Interviewer: The target is the bacterial SsrA-binding protein: MKNKKETMRAVATNRKARHLYNIEATYEAGIVLIGCEVKSVKASKISLTDSYATIASGEVFLYNMHISLYEKKDGFTHYSTRRKRKLLLKKMEIRKLTGKIQERGYTLVPLKVYVSRRGIVKVELGLAKGKKKFEKREAIREREIRRELERIQKGIDK

The starting minibinder is: SLLDLLEDLIDDIKKVELPEAYSIIRYWKEQIADELAEEFGEEIEEEFEEMAEEKFDEYGEDLTEEQISEIISAFLKFILEQEQ

The two are predicted to dock like this:
């Protein structure tokens, strides 16, 4: 398989998703943009906060992703900065995703947006499932251990 | 297959407004080029990429319906020539 990602640069990352979900699979998708949106994305004027994707009638749509307006001299290219946008995937991939999304607890979240060497904007989608309580408990245990170590060190410094 | 990718392109093009067509065509062009490289080698991929970039250079980003049809027809012709 050919790797065309060697010079790709990420323009947005969904940090929150790593805290909320276990990512079971990733898919590369294209995204339908108009020319002014492409310019804003390449300038990193994009946010994935609270964004998500859904599948409807064999099409994948990305919601709530913010792309800042690209300022022209007269400032009048009208688009909603958070308009829904269609994602481009192979039909076979959409079929696989459709089956999995209908199973318990799965959602699609954008993990990052990047620009390929050829200037094509792409989205990495994550097939995500909410984290189980025991995984959060391990993070709590680590935090408690670190807090106890700080107390020990402060007592020694007396 | 290559024809499956071209059908995906056509399906997506039918559902969009003209300002959106350029991004769709460039995405599927890359997918087709990748498949061409795997099936026929990098020389064939490079020939496809050169043909495609000539069309983009000639027509620009604000494609007309006629130019969209011409690009898709050129992709189809290229694909069929490789499978003979």
């Amino acid at each position: 398989m050919k790797n065309k990602k060697e010079t790709m640069r990420a323009v947005a990352t969904n940090r929150k998703a790593r805290h909320l979900y276990n990512i079971e699979a990733t898919y590369e998708a294209g995204i339908v943009l108009i020319g002014c949106e492409v310019k804003s994305v390449k300038a990193s004027k994009i946010s994935l906060t609270d964004s998500y994707a859904t599948i409807a009638s064999g099409e994948v749509f990305l919601y709530n992703m913010h792309i800042s307006l690209y300022e022209k001299k007269d400032g009048f290219t009208h688009y909603s900065t958070r308009r829904k946008r269609k994602l481009l995937l192979k039909k076979m991939e959409i079929r696989k995703l459709t089956g999995k999304i209908q199973e318990r607890g799965y959602t699609l979240v954008p993990l990052k947006v990047y620009v390929s060497r050829r200037g094509i904007v792409k989205v990495e989608l994550g097939l995500a499932k909410g984290k189980k309580k025991f995984e959060k408990r391990e993070a709590i245990r680590e935090r408690e251990i670190r807090r106890e170590l700080e107390r020990i060190q402060k007592g020694i410094d007396k | 297959s290559l024809l499956d990718l071209l059908e995906d392109l056509i399906d997506d093009i039918k559902k969009v407004e003209l300002p959106e067509a350029y991004s769709i065509i460039r995405y599927w062009k890359e997918q087709i080029a990748d498949e061409l490289a795997e099936e026929f080698g990098e020389e064939i991929e490079e020939e496809f990429e050169e043909m495609a970039e000539e069309k983009f250079d000639e027509y620009g980003e604000d494609l007309t319906e006629e130019q969209i049809s011409e690009i898709i027809s050129a992709f189809l012709k290229f694909i069929l020539e490789q499978e003979q």

Designer: All the structures and effects discussed here are computed rather than measured, and real binding may differ.

Interviewer: What happens with the binder replacements Ile24Asn and Glu38Asp?

Designer: Both sit in helix 2, where Ile24 rests against the target's Val32 and Glu38 has no consistent partner. The variant is predicted to bind far more weakly, and no reliable binding arrangement emerges. A polar amide may suit that hydrophobic spot poorly, but the two replacements cannot be separated.

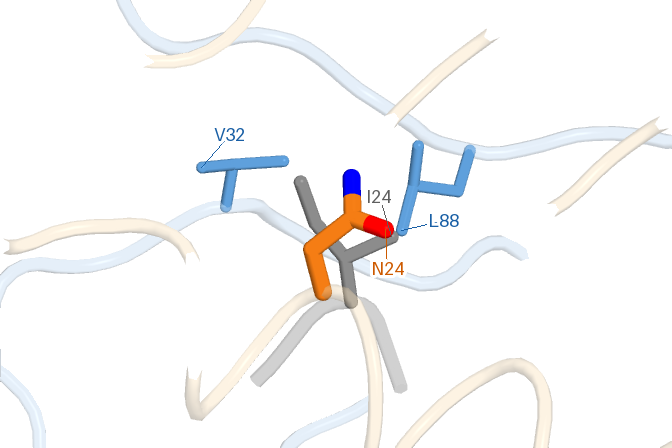
Ile24Asn is shown near Val32 and Leu88, with the old side chain gray, the new one orange and target residues blue. Only one of the repeated predictions is pictured each time, with dashes for its possible hydrogen bonds; the text goes by what most predictions agree on, which may be fewer bonds.

Interviewer: In binder helix 1, Asp12 forms a salt bridge with the target's Lys86 and touches its Leu88. What does Asp12Asn do?

Designer: Predicted affinity is essentially unchanged, so the starting design remains the parent sequence. Asn12 still touches Leu88 and hydrogen-bonds to Lys86, which may compensate for the lost charge. Binder Asp8 loses its salt bridge to target Lys91.

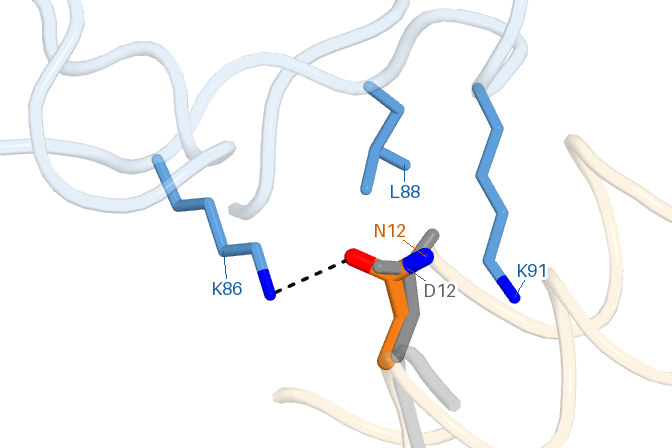
Asp12Asn is shown with target Lys86, Leu88 and Lys91.

Interviewer: And Leu5Val, where helix 1 leans on the target's Lys90?

Designer: The predicted effect is neutral, and Leu5 stays. The shorter valine loses steady contact. The binder's Asp8 salt bridge and Pro19 packing also go, while its Glu35 pairs with Lys90, perhaps offsetting those losses.

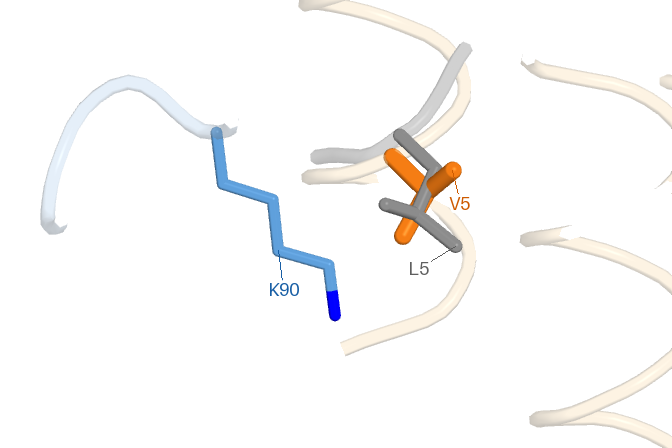
Leu5Val is shown beside target Lys90.

Interviewer: What about Tyr27Ser together with Glu45Gln?

Designer: Tyr27, in helix 2, lies against target Gly30 and Leu88 and hydrogen-bonds to the Leu88 backbone. Glu45, in helix 3, pairs with target Lys4 and Arg118. Predicted affinity decreases sharply, leaving the binder's placement uncertain. Losing the ring, the charge or both could be responsible.

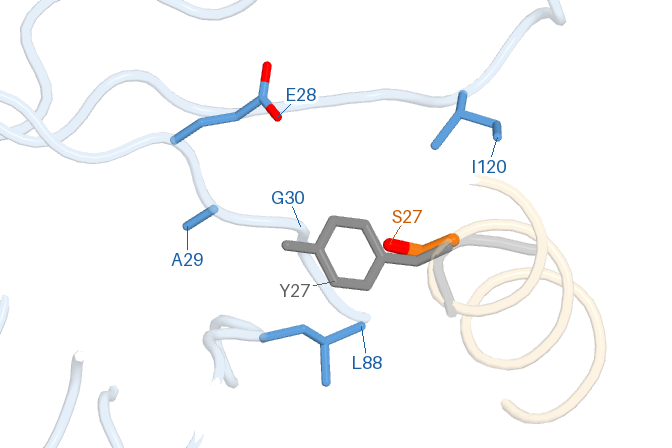
Tyr27Ser is overlaid on the parent's pose, near target Glu28, Ala29, Gly30, Leu88 and Ile120.

Interviewer: How do Ser23Thr and Phe56Tyr fare?

Designer: Ser23, in helix 2, hydrogen-bonds to the backbone of target Leu33, while Phe56, in helix 3, makes no lasting target contact. This variant is predicted to bind more tightly and becomes the parent sequence. Thr23 keeps the bond and adds packing against Leu33, whereas Tyr56 gains no partner. Threonine's extra methyl is a plausible cause, though neither replacement is tested alone.

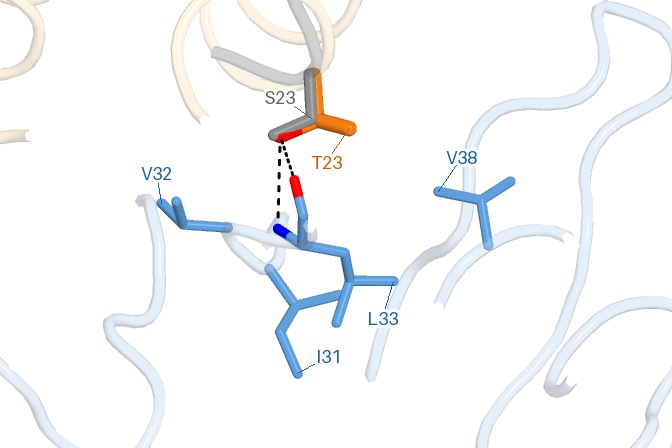
Ser23Thr is shown with target Ile31, Val32, Leu33 and Val38.

Interviewer: Binder Ile24 now touches both Val32 and Leu88 on the target. What about Ile24Phe?

Designer: The predicted effect is strongly negative, with no dependable model of the complex. Phenylalanine is hydrophobic too, so the likely difficulty is fitting its large, rigid ring against those residues.

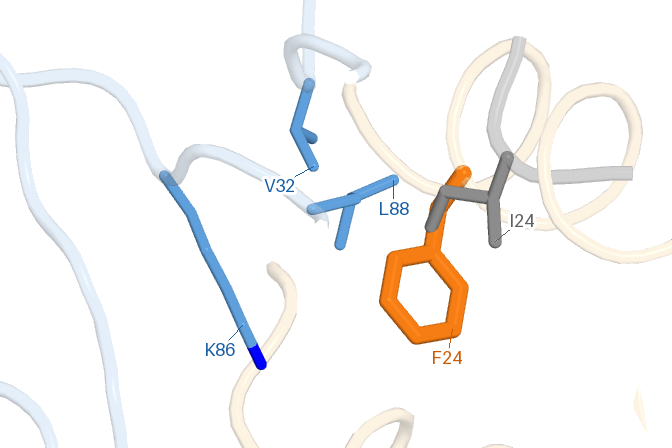
Ile24Phe is shown with target Val32, Lys86 and Leu88.

Interviewer: And Trp28Arg, where helix 2 meets the target's Leu89 and Lys90?

Designer: That variant is predicted to bind much more weakly. Arg28 hydrogen-bonds to the Leu89 backbone, and binder Tyr27 to that of target Gly30, but the tryptophan's packing is gone. The new bonds probably cannot replace a broad aromatic surface, and a positive charge near Lys90 may add to the cost.

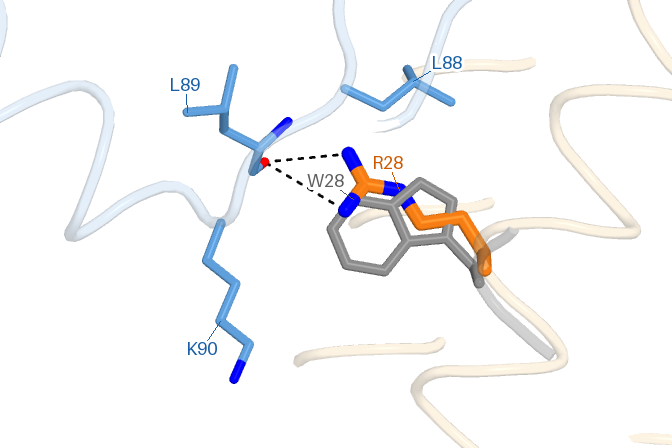
Trp28Arg is shown with target Leu88, Leu89 and Lys90.

Interviewer: What does Ile24Leu do at the contact with target Val32 and Leu88?

Designer: Predicted affinity increases, and Leu24 is carried forward. It touches the same residues, while binder Asp12 gains packing against target Lys86 and binder Lys15 loses its salt bridge to target Glu59. Considering asparagine and phenylalanine too, the site seems to prefer a medium-sized aliphatic side chain, with leucine's branching fitting better than isoleucine's.

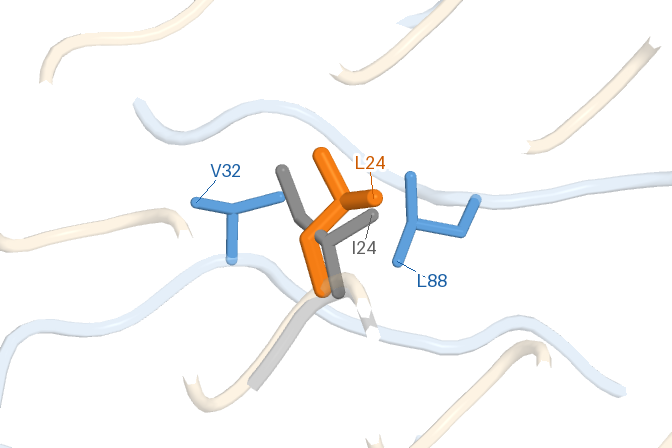
Ile24Leu is shown with target Val32 and Leu88.

Interviewer: In binder helix 3, Glu49 pairs with the target's Arg118. What about Glu49Asp?

Designer: Predicted binding is about the same, so the parent sequence keeps Glu49. The shorter acid still reaches Arg118. A few polar contacts disappear elsewhere, including binder Glu45's bridge to that arginine, at no apparent cost.

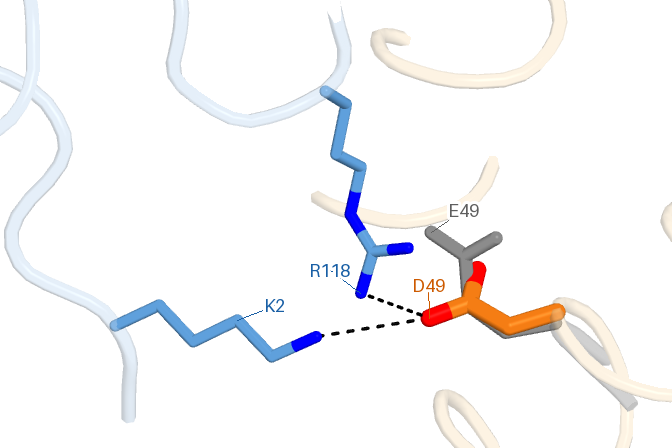
Glu49Asp is shown with target Lys2 and Arg118.

Interviewer: Suppose Leu5Tyr comes with Glu20Ala?

Designer: Leu5 touches target Lys90, while Glu20, in helix 2, lies against target Val32 and forms a salt bridge with Arg83. Predicted affinity decreases greatly, and the binder cannot be placed with confidence. Alanine cannot make that bridge and tyrosine adds bulk, so either might contribute.

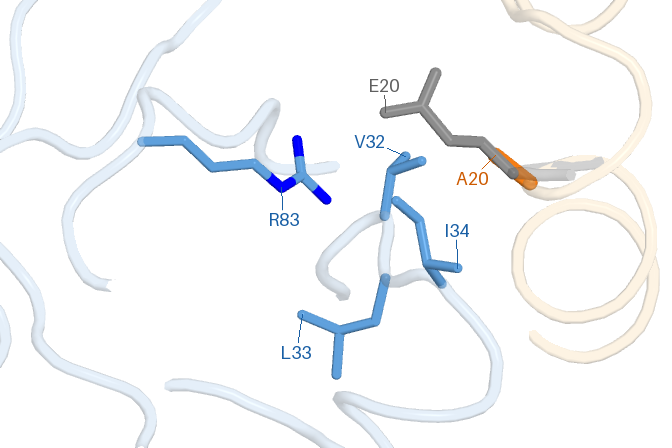
Glu20Ala is shown with target Val32, Leu33, Ile34 and Arg83.

Interviewer: What about Glu30Arg, in helix 2?

Designer: On the target, Glu30 hydrogen-bonds to Ser116, touches Ile120 and pairs with Lys122. The predicted effect is strongly negative, and no convincing complex results. Reversing the charge probably turns attraction into repulsion beside Lys122 and nearby Arg118.

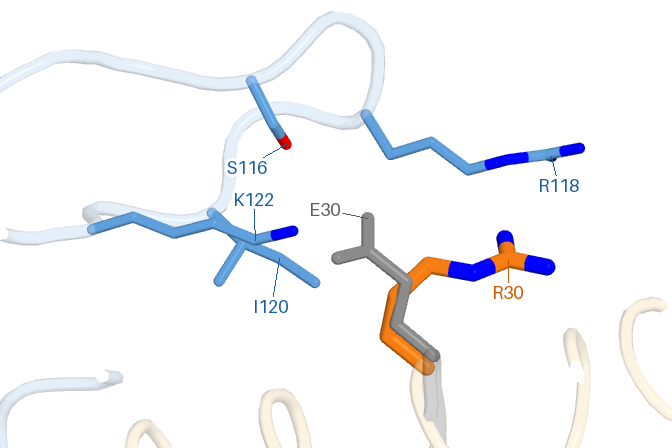
Glu30Arg is shown with target Ser116, Arg118, Ile120 and Lys122.

Interviewer: And Thr23Ile combined with Glu45Ala?

Designer: Thr23 touches target Leu33 and bonds to its backbone, while Glu45 pairs with target Arg118. The variant is predicted to bind far more weakly, with no trustworthy arrangement to inspect. Isoleucine lacks the hydroxyl and alanine the charge, but how much each loss matters is unresolved.

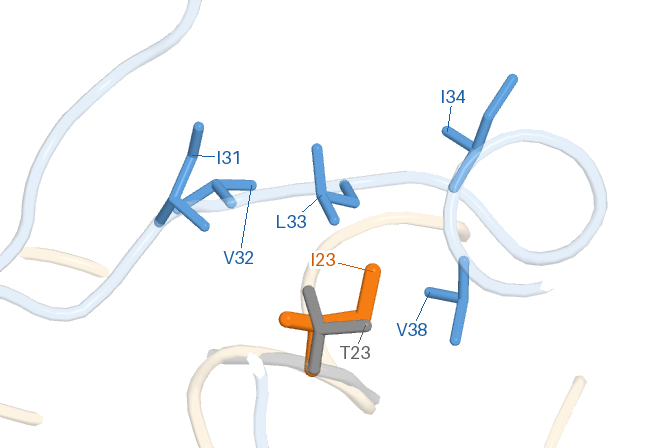
Thr23Ile is overlaid on the parent's pose, near target Ile31, Val32, Leu33, Ile34 and Val38.

Interviewer: How does Glu20Asn fare, given the glutamate's contacts with target Val32 and Arg83?

Designer: There is a large decrease in predicted affinity. Asn20 still touches Val32, but the salt bridge to Arg83 is lost. This suggests that the charge pair matters, which also fits the variant containing Ala20.

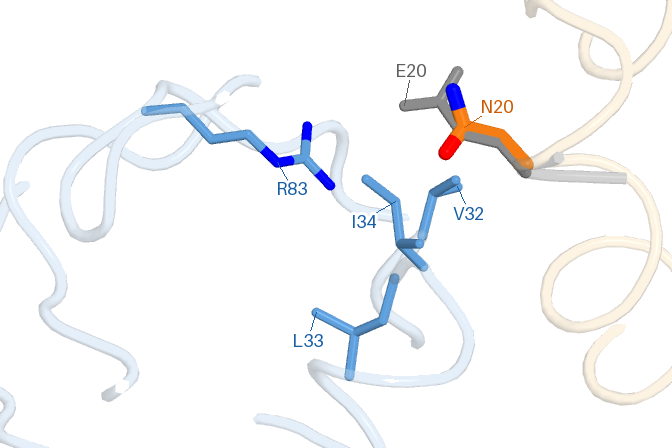
Glu20Asn is shown with target Val32, Leu33, Ile34 and Arg83.

Interviewer: Binder Asp12 touches target Lys86 and Leu88, pairing with the lysine. What does Asp12Tyr do?

Designer: It is predicted to bind much more weakly. Yet Tyr12 lies against target Lys86, Leu87 and Leu88 and hydrogen-bonds to the backbones of Leu87 and Leu89. The salt bridge goes, but asparagine loses it harmlessly, so the contacts do not explain this result. Accommodating the ring may introduce strain.

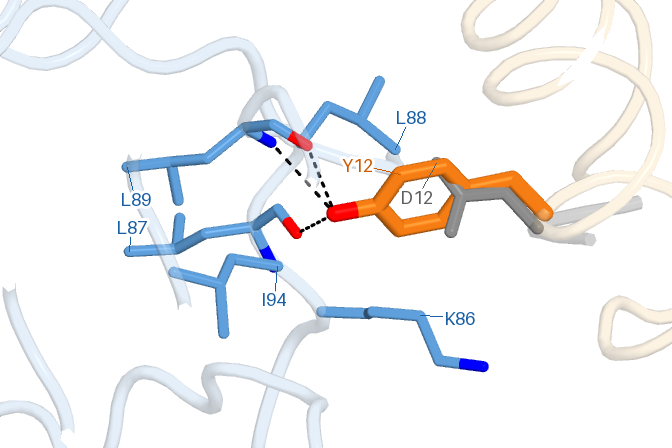
Asp12Tyr is shown with target Lys86, Leu87, Leu88, Leu89 and Ile94.

Interviewer: In helix 2, binder Lys29 sits close to the target's Arg118. What about Lys29Ala?

Designer: The predicted effect is positive, and Ala29 joins the parent sequence. Alanine makes no consistent target contact, so the gain probably comes from removing repulsion between positive charges. Binder Tyr27 also gains contact with target Lys122, and binder Asp34 pairs with target Lys4.

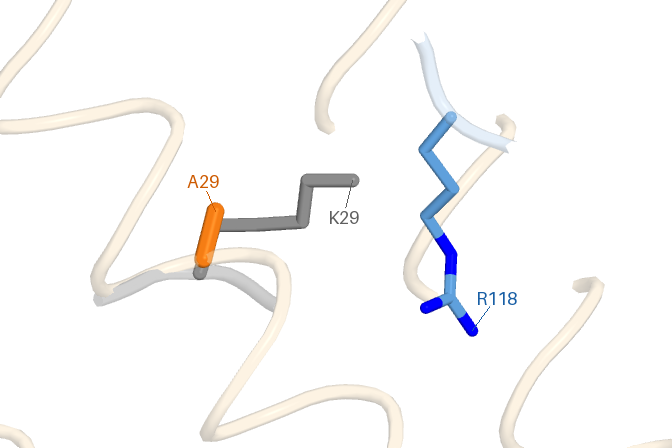
Lys29Ala is shown beside target Arg118.

Interviewer: What happens when Pro19Ile accompanies Glu49Asp?

Designer: Pro19, early in helix 2, only grazes target Leu33 and Ile34, while Glu49 touches and pairs with target Arg118. The variant is predicted to bind more tightly, and both replacements are kept. Ile19 settles against Ile34, Asp49 retains the salt bridge, and binder Glu45 gains one with target Arg117. Glu49Asp alone is neutral in an earlier parent sequence, which points toward Ile19's hydrophobic contact without proving it.

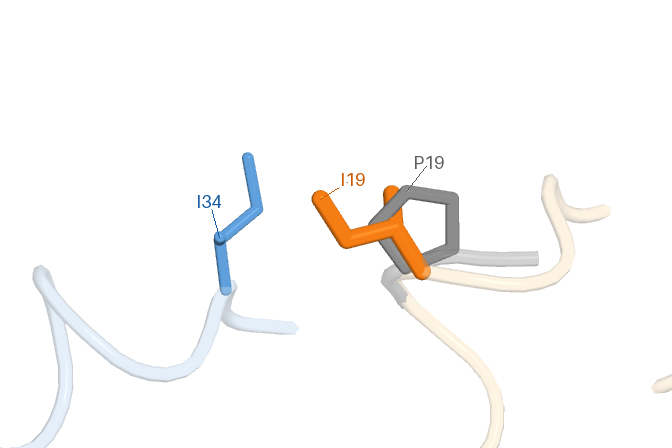
Pro19Ile is shown beside target Ile34.

Interviewer: And Ile32Met, at a helix 2 position with no regular target partner?

Designer: Predicted affinity hardly moves, so Ile32 stays. Methionine does not engage the target either, which probably explains the indifference.

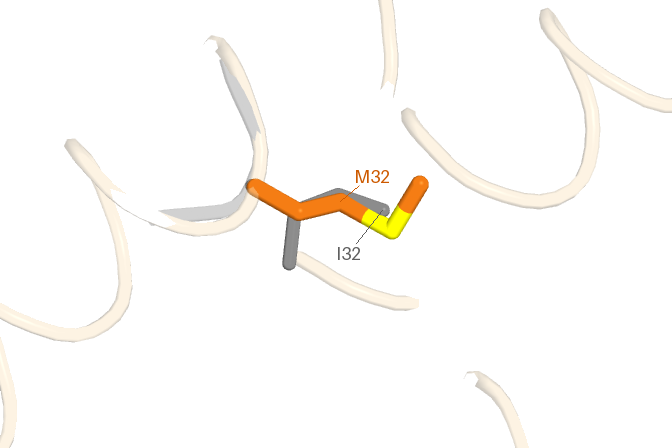
Ile32Met is shown with no target residue close enough to draw.

Interviewer: What about Lys15His with Glu30Tyr?

Designer: Lys15, in helix 1, touches target Glu59. Glu30 contacts target Ser116 and Ile120 and now pairs with both Arg118 and Lys122. Predicted affinity decreases steeply. His15 still touches Glu59, and Tyr30 lies against Arg118, Ile120 and Lys122, but the salt bridges and the Ser116 hydrogen bond vanish. Losing the acid is the likelier cause, consistent with Glu30Arg, although His15 may contribute.

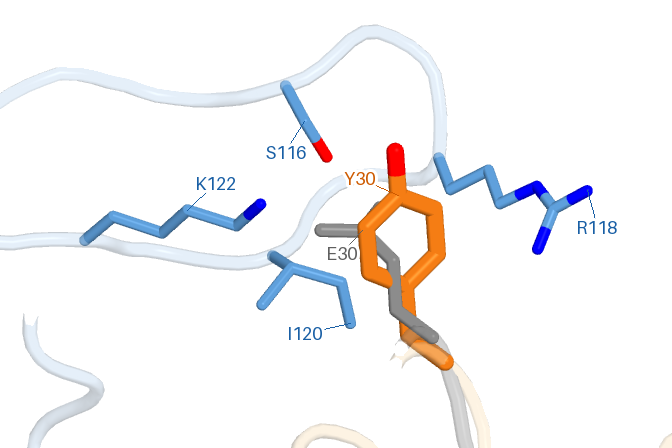
Glu30Tyr is shown with target Ser116, Arg118, Ile120 and Lys122.

Interviewer: Which design comes out best overall?

Designer: It carries Pro19Ile, Ser23Thr, Ile24Leu, Lys29Ala, Glu49Asp and Phe56Tyr. It is predicted to bind far more tightly than the starting design, with a confidently modelled interface. Its sequence is: SLLDLLEDLIDDIKKVELIEAYTLIRYWAEQIADELAEEFGEEIEEEFDEMAEEKYDEYGEDLTEEQISEIISAFLKFILEQEQ

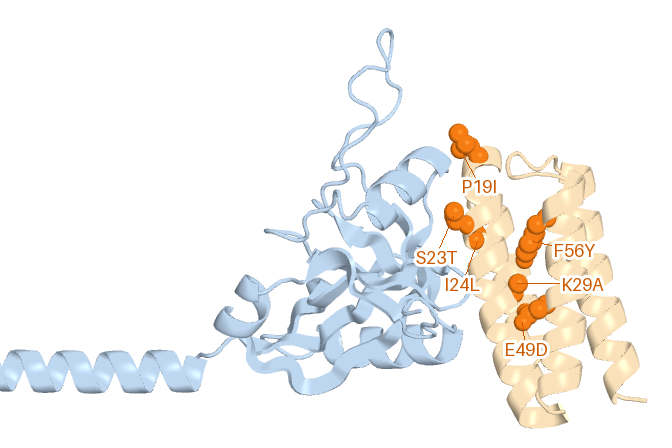
The final complex shows the target in pale blue, the binder in pale orange and the replaced side chains as orange spheres.

Interviewer: So what does this target want from a binder?

Designer: The predictions favor an interface carried by helix 2. Its hydrophobic face puts Ile19 on target Ile34, Leu24 on target Val32 and Leu88, and aromatic rings at 27 and 28 around target Leu88 to Lys90. Threonine at 23 supplies both packing and a hydrogen bond to the target backbone.

Around that face, they favor acids opposite the target's basic residues, especially Glu20 facing Arg83 and Glu30 facing Arg118 and Lys122. Acids at binder positions 34, 45 and 49 also meet Arg118, and position 12 accepts aspartate or asparagine. The predictions argue against positive charge at binder positions 28, 29 and 30, bulky rings at 12 and 24, and giving up the acids at 20 and 30.